User: My target is a DksA C4-type domain-containing protein from a Myxococcales bacterium: MSDIEAPQWSVQTAETWIKALLPEPVIRSELPGDVVLLQAGDPGQVVVRLKPAALRIGVFSQRWWRDRGVLVDETLIAVPWVRLPSSLVHAQAVVRSLIEAATALRRSRYFHCEVCQQQRPPELQVATSTGKRTCQTCWAEQ

My starting design is a nanobody: QVQLQESGGGLVQPGGSLRLSCAASGTISSRPVLGWYRQAPGKERELVASIFSTGYTSYAESVEGRFTISRDNVKNTLYLQMNSLKPEDTAMYYCRDFARNSWGQGTQVTVSS

A model of the two together, with the target as the first chain:
Amino acid sequence: MSDIEAPQWSVQTAETWIKALLPEPVIRSELPGDVVLLQAGDPGQVVVRLKPAALRIGVFSQRWWRDRGVLVDETLIAVPWVRLPSSLVHAQAVVRSLIEAATALRRSRYFHCEVCQQQRPPELQVATSTGKRTCQTCWAEQ
Amino acid sequence: QVQLQESGGGLVQPGGSLRLSCAASGTISSRPVLGWYRQAPGKERELVASIFSTGYTSYAESVEGRFTISRDNVKNTLYLQMNSLKPEDTAMYYCRDFARNSWGQGTQVTVSS
Repeated sequence: MSDIEAPQWSVQTAETWIKALLPEPVIRSELPGDVVLLQAGDPGQVVVRLKPAALRIGVFSQRWWRDRGVLVDETLIAVPWVRLPSSLVHAQAVVRSLIEAATALRRSRYFHCEVCQQQRPPELQVATSTGKRTCQTCWAEQ
Repeated sequence: QVQLQESGGGLVQPGGSLRLSCAASGTISSRPVLGWYRQAPGKERELVASIFSTGYTSYAESVEGRFTISRDNVKNTLYLQMNSLKPEDTAMYYCRDFARNSWGQGTQVTVSS
């Protein structure tokens, strides 16, 4: 009986090379259900959950609660381990492309702070009444 | 501002097929991620399929092998080909541009014996 259907990749066999593809810093946590959580970037960019059956890639996002942004994440894709190429080079290429797309998505939601002229993540935006679009850092220095 | 318009839903018997369309008011070729969600009565909206700017596609386990997501960059249209439909596929289907957090109005798919 052929075992060609057996997964080449798993949490144990893929974590190291997936972590190496993520923007630094990477914060690793273990969650119930044998899930490894990797939160990548500062400010946060991408979230990866290595689950027993699948790799989940998400993006950091924000939700307003009253007058402040709360950092959350949202899943973009779930890739069963059996669907990744068995070749390391090809598996890395697939996962890298997904991480790059997730990062581009996160960056597309940044805003331009008219005070410091920097692109800032949306959760740092001050609620606008009038005047310039301003990030929280610039607002606090006024 | 990108507006999304779903179409192609309807009533179909189990085992049947439907092709959903999502017409965008603007260019979709450079969008990092587009996708289809569905929401059954009394349930949360769930991701059904996604397509990345690189062409990579992904599907929920419940639809793998039956549904196919694709895009036409000339017509700026996202598609969901749904085959071998089951009663549990009954839902309102929405397309989404993840980058702009944009949603369509939805198209109803009803699979009834």

How does it sit on the target?

Advisor: The predictions give it no dependable placement. All structures and binding changes discussed here are computed, and none is confirmed by measurement. Residues are numbered sequentially along each chain, not by an antibody scheme.

User: Take P32I in CDR1, where Pro32 has no contacts we can assign. Is that candidate worth pursuing for binding?

Advisor: Yes, it is predicted to bind better, and it becomes the incumbent, the design that further substitutions build on. The nanobody now has a defined position, with Ile32 against the target's helical Ala101, Ala104 and Leu105. A branched hydrocarbon probably suits this nonpolar patch, and losing proline may also free the loop.

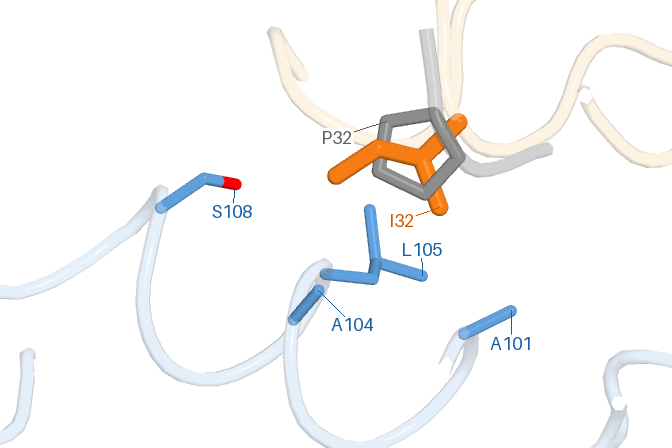
P32I beside target Ala101, Ala104, Leu105 and Ser108, with the old side chain gray, the new one orange and target residues blue. In every panel, a dashed line is a polar contact in that particular model; the text follows the consensus of the predictions, so the two can differ.

User: Binder Ser58 in CDR2 touches target Ile77 and hydrogen-bonds to Ala78's backbone. Arg96 in CDR3 forms a salt bridge with target Glu74, near the like-charged Arg109. Does S58M/R96K tighten or loosen the modelled complex?

Advisor: It loosens the modelled complex greatly, leaving no reliable pose. Methionine may crowd the target strand, and lysine may reach Glu74 less well, but their effects cannot be separated.

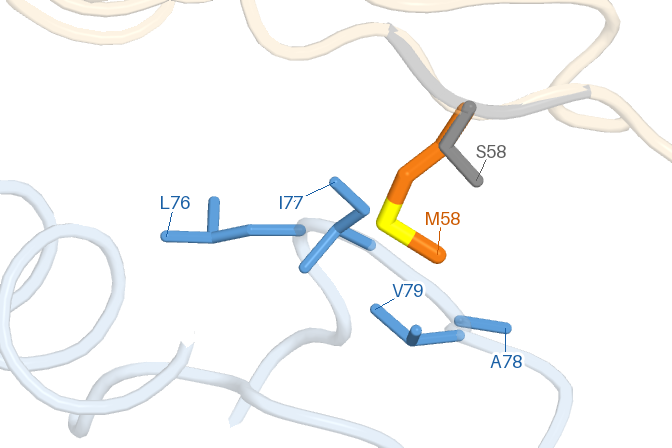
S58M laid onto the incumbent's pose, beside target Leu76, Ile77, Ala78 and Val79.

User: I need a binder at least as good as the incumbent. Does S30N/R100D clear that bar? Neither Ser30 in CDR1 nor Arg100 in CDR3 contacts the target steadily.

Advisor: Yes, it is predicted to surpass the incumbent, and both substitutions carry forward. Asn30 and Asp100 make no steady contact either, so the contacts do not explain the gain.

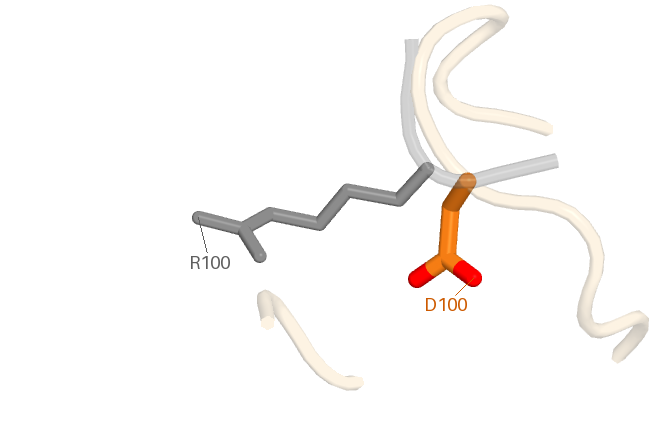
R100D, with no target residue near enough to draw.

User: S58R replaces the serine that meets target Ile77 and Ala78. True or false: relative to the incumbent, it would favor binding.

Advisor: False; it is predicted to disfavor binding strongly. No dependable placement remains. A long, charged side chain probably cannot fit where serine lies close against the strand.

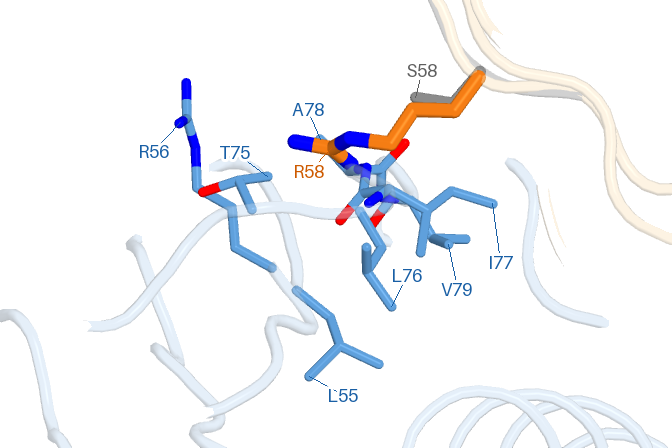
S58R laid onto the incumbent's pose, with target Leu55, Arg56 and Thr75 through Val79.

User: Binder Ile32 rests on target Ala101, Ala104 and Leu105. Phe98 in CDR3 lies against target Leu76 and Leu105, its backbone hydrogen-bonding to Arg109. Is I32L/F98L worth pursuing?

Advisor: No, predicted binding is far worse, and the pose becomes uncertain. Both positions stay hydrophobic, which suggests that shape matters at one or both.

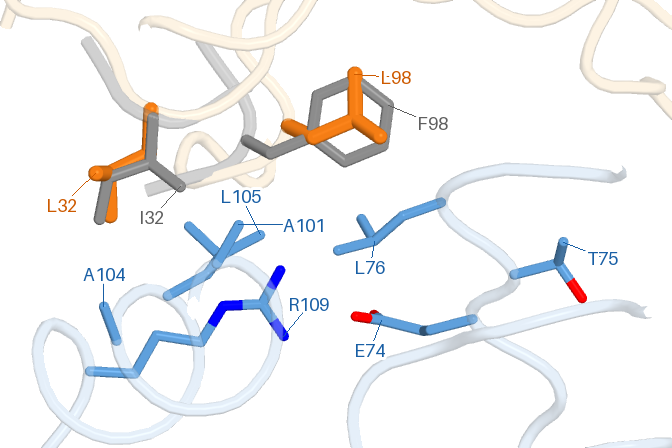
F98L and I32L, with target Leu76, Ala101, Ala104, Leu105 and Arg109.

User: Binder Phe52 in CDR2 contacts target Leu76, Ile77, Leu98 and Ala101, while Arg96 pairs with target Glu74. Does F52D/R96K tighten or loosen the complex?

Advisor: In the model it loosens it greatly, with no trustworthy pose. Aspartate would put a charge in the nonpolar patch between strand and helix, a likely cost, though R96K may contribute.

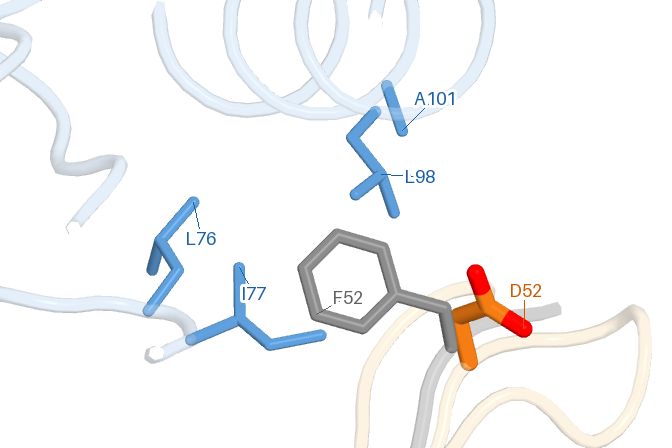
F52D laid onto the incumbent's pose, among target Leu76, Ile77, Leu98 and Ala101.

User: Binder Ser50 in CDR2 hydrogen-bonds to target Leu76's backbone, and Ala99 in CDR3 grazes target Leu105, Ser108 and Arg109. Is S50W/A99M at least as good as the incumbent?

Advisor: No, it falls far short in the prediction and cannot be placed reliably. Tryptophan may be too bulky so near the target backbone, although methionine's share is unknown.

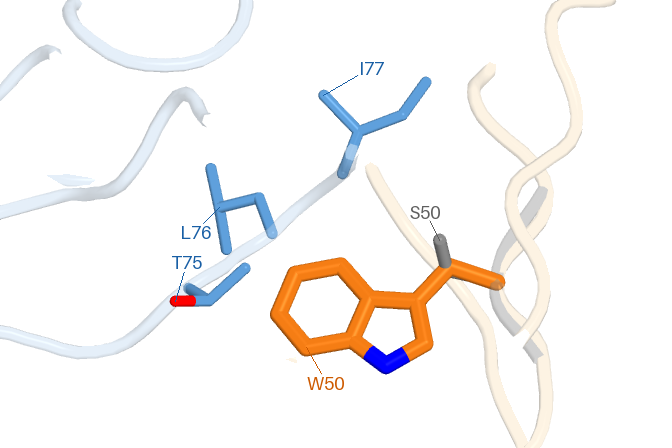
S50W laid onto the incumbent's pose, beside target Thr75, Leu76 and Ile77.

User: Binder Ser53 in CDR2 has no steady contact, while Ser58 meets target Ile77 and bonds to Ala78's backbone. True or false: S53W/S58G would favor binding.

Advisor: True, by a large predicted margin, and this candidate becomes the incumbent. Trp53 only brushes target Ala101, and Gly58 lightly touches Ile77 and Ala78, but the binder's framework Leu47 now presses against target Thr75 and Leu76. Removing the side chain at 58 may let the nanobody settle closer to the strand, though neither substitution can be credited alone.

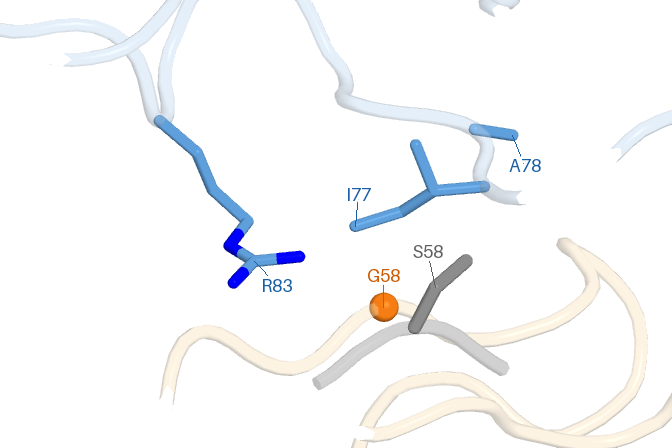
S58G beside target Ile77, Ala78 and Arg83.

User: S50A/F98W changes the serine bonded to target Leu76's backbone and the phenylalanine against target Leu76 and Leu105. Is it worth pursuing?

Advisor: No, it is expected to bind far worse, with no clear pose. Alanine lacks the hydrogen-bonding hydroxyl, and tryptophan may overfill phenylalanine's space. Either could be responsible.

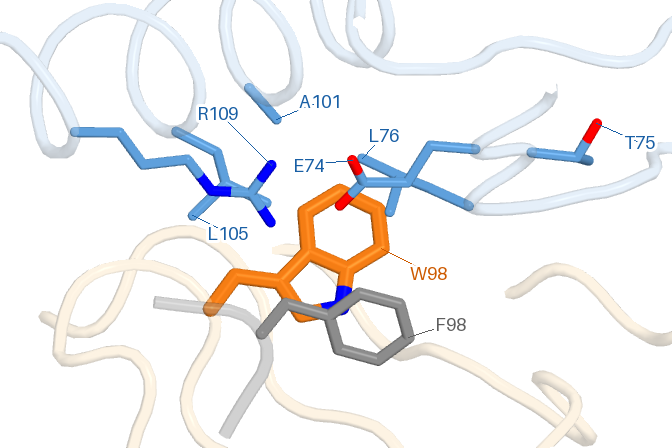
F98W with target Glu74, Thr75, Leu76, Ala101, Leu105 and Arg109.

User: S50A/A99Y changes that same serine and the alanine that skims target Leu105 and Arg109. Does it tighten or loosen the complex?

Advisor: It loosens the computed complex greatly, and placement is again unreliable. Both candidates containing S50A fare badly, which points toward the serine's hydrogen bond, but tyrosine's bulk could also interfere.

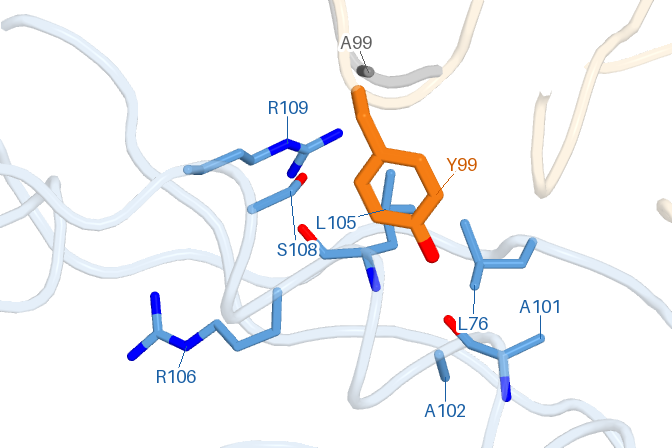
A99Y laid onto the incumbent's pose, with target residues including Leu105, Ser108 and Arg109.

User: In CDR2, Tyr56 lies against target Ile77, Val94 and Leu98, and Thr57 grazes target Ile77 and Arg83. Does Y56K/T57I at least match the incumbent?

Advisor: No, its predicted binding falls far short, and the nanobody sits differently. Lys56 contacts target Leu76, while Ile57 has no steady partner. Losing the aromatic ring from a hydrophobic patch is a plausible cause, though T57I may play a part.

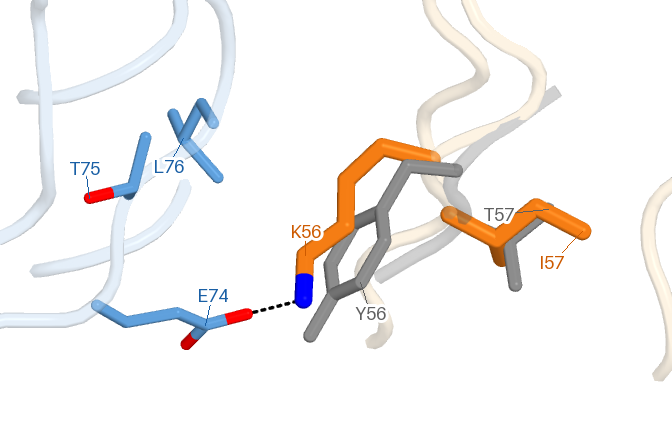
Y56K/T57I with the old binder laid onto the new pose, beside target Glu74, Thr75 and Leu76.

User: True or false: S50E alone, replacing the serine bonded to target Leu76's backbone, would favor binding.

Advisor: False; the model strongly disfavors it and finds no convincing pose. Together with the alanine and tryptophan candidates, this suggests that the position needs both small size and a hydroxyl.

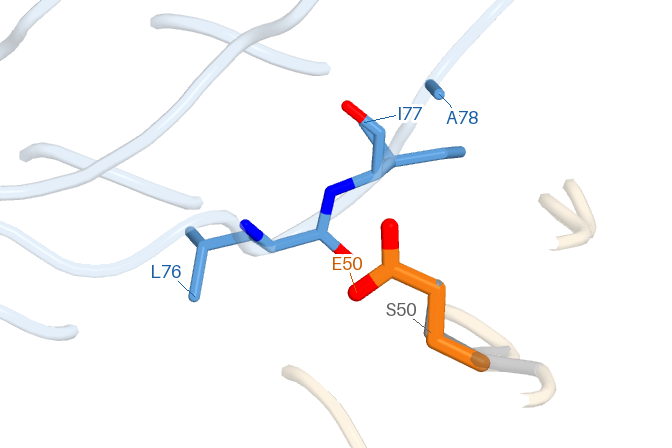
S50E laid onto the incumbent's pose, beside target Leu76, Ile77 and Ala78.

User: Binder Tyr59 in CDR2 brushes target Ala78 and Arg83, as Ala99 does target Leu105 and Arg109. Is Y59A/A99V worth pursuing?

Advisor: Not for binding; the prediction is about the same, so the incumbent stays. Ala59 makes a backbone-to-backbone hydrogen bond with target Ala78, and Val99 grazes Leu105. Binder Leu47 adds contact with target Ile77, while binder Glu61 meets target Ala54 and forms a salt bridge with target Arg56. These added contacts bring no clear net gain.

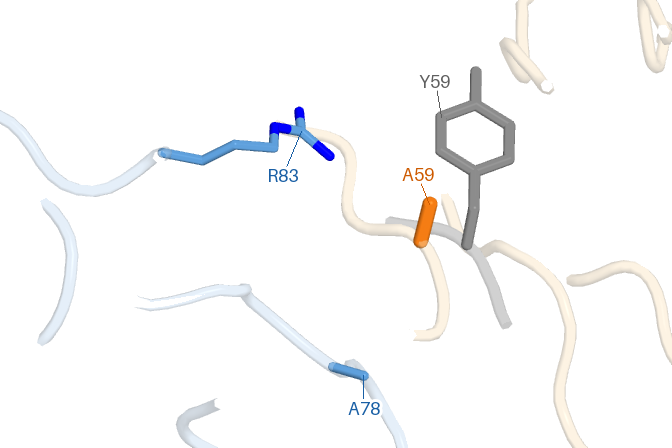
Y59A beside target Ala78 and Arg83.

User: Binder Phe52 sits among target Leu76, Ile77, Leu98 and Ala101, and Gly58 skims target Ile77 and Ala78. Does F52L/G58D tighten or loosen the complex?

Advisor: It loosens the modelled complex greatly, and no pose is dependable. Leucine may underfill the ring's space, or aspartate may force bulk and charge against the strand, or both.

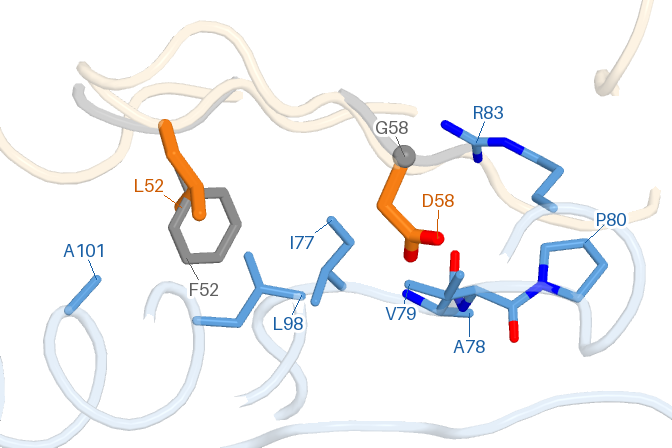
F52L/G58D laid onto the incumbent's pose, with target Ile77 through Pro80, Arg83, Leu98 and Ala101.

User: Y56R/G58I replaces the tyrosine on target Ile77, Val94 and Leu98, and the glycine beside Ile77 and Ala78. Does it clear the incumbent's bar?

Advisor: No, it is predicted to fall far short. In an altered pose, binder Arg56 forms a salt bridge with target Glu74 and a hydrogen bond to Thr75's backbone, while Ile58 contacts target Leu76. These apparently do not make up for the original fit.

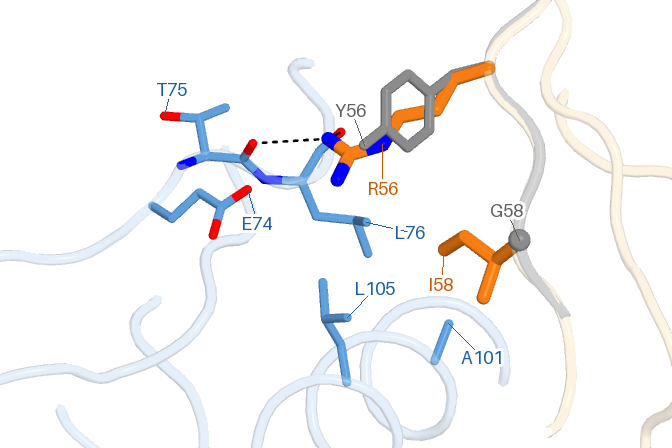
Y56R/G58I with the old binder laid onto the new pose, near target Glu74, Thr75, Leu76, Ala101 and Leu105.

User: True or false: Y56D alone, replacing that same ring on target Ile77, Val94 and Leu98, would favor binding.

Advisor: False; it is expected to disfavor binding heavily, leaving no reliable placement. All three charged replacements accompany large losses, so this patch probably wants a nonpolar surface.

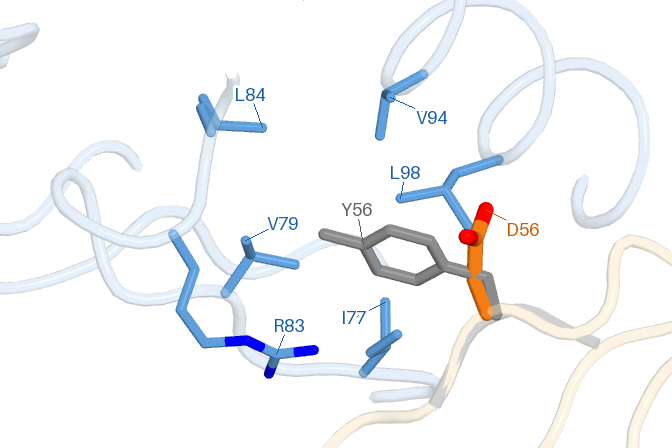
Y56D laid onto the incumbent's pose, with target residues including Ile77, Val94 and Leu98.

User: Binder Ile32 covers target Ala101, Ala104 and Leu105, and Asn101 in CDR3 just reaches target Gln62. Is I32R/N101F worth pursuing?

Advisor: No, computed binding is far worse. Arg32 has no steady contact, although Phe101 lies against target Gln62 and Arg109. Binder Trp53 gains packing with target Ala101, and Tyr59 a backbone hydrogen bond with Ala78. Binder Leu47 trades target Leu76 for Ile77, and Phe98 loses Leu105. Weaker hydrophobic contact around Leu105 probably outweighs the gains.

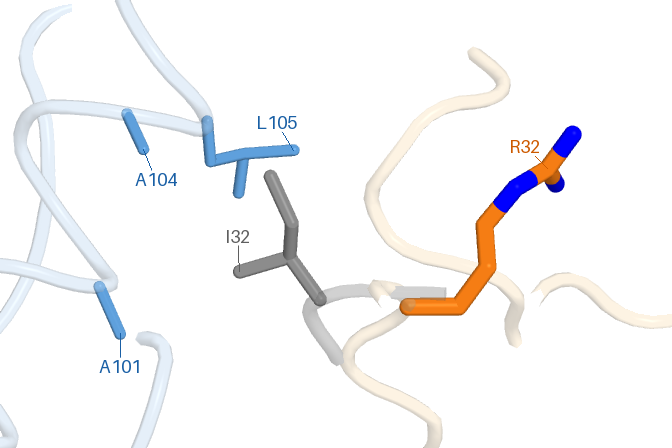
I32R beside target Ala101, Ala104 and Leu105.

User: Binder Tyr56 contacts target Ile77, Val94 and Leu98, and Arg96 pairs with target Glu74 near Arg109. Does Y56F/R96S tighten or loosen the complex?

Advisor: It loosens the modelled complex. Phe56 keeps tyrosine's partners and adds target Val79, but Ser96 has no steady contact. Binder Tyr59 gains contact with target Arg83 and a backbone bond with Ala78, while binder Leu47 again trades Leu76 for Ile77 and Phe98 loses Leu105. The missing salt bridge is the likelier cause, though it is not isolated.

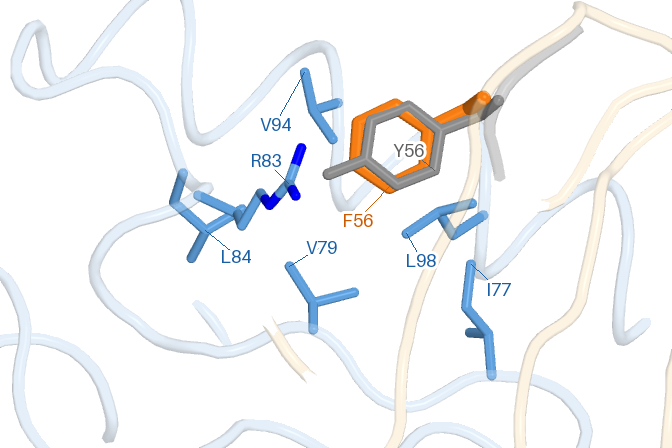
Y56F among target Ile77, Val79, Arg83, Leu84, Val94 and Leu98.

User: Which design comes out best overall?

Advisor: The one carrying S30N/P32I/S53W/S58G/R100D, which has a confidently modelled interface and is predicted to bind far better than the start: QVQLQESGGGLVQPGGSLRLSCAASGTISNRIVLGWYRQAPGKERELVASIFWTGYTGYAESVEGRFTISRDNVKNTLYLQMNSLKPEDTAMYYCRDFADNSWGQGTQVTVSS

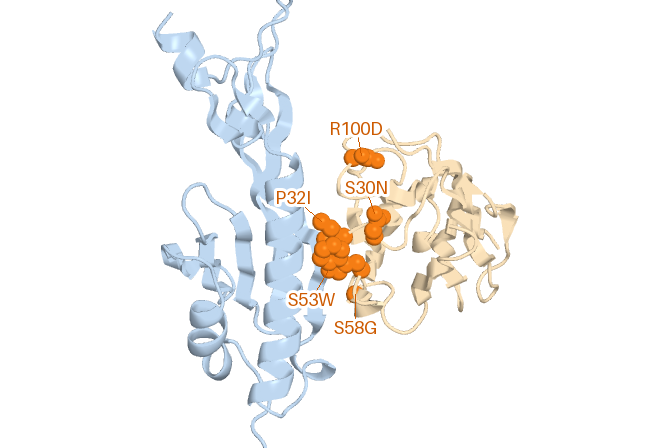
The whole final complex, with the target pale blue, the binder pale orange and side chains that differ from the start as orange spheres.

User: What does this target want from a binder?

Advisor: The predictions favor well-fitted hydrophobic side chains spanning the target's strand at Leu76 and Ile77 and its helical surface from Val94 to Leu105. On the binder, that means isoleucine at 32 against the helix, aromatic rings at 52, 56 and 98 bridging strand and helix, and framework Leu47 on the strand. They also favor a small hydroxyl at 50 for the target backbone, glycine at 58 (seen only together with Trp53), and probably arginine at 96 opposite target Glu74.

They disfavor charge at binder positions 32, 52 and 56, and bulk at 50 and 58. Even conservative swaps at 32, 52, 96 and 98 accompany large predicted losses, though only in paired substitutions. Positions 59 and 99 tolerate the modest Y59A/A99V change, and extra contacts at the edge appear worth less than an intact hydrophobic center.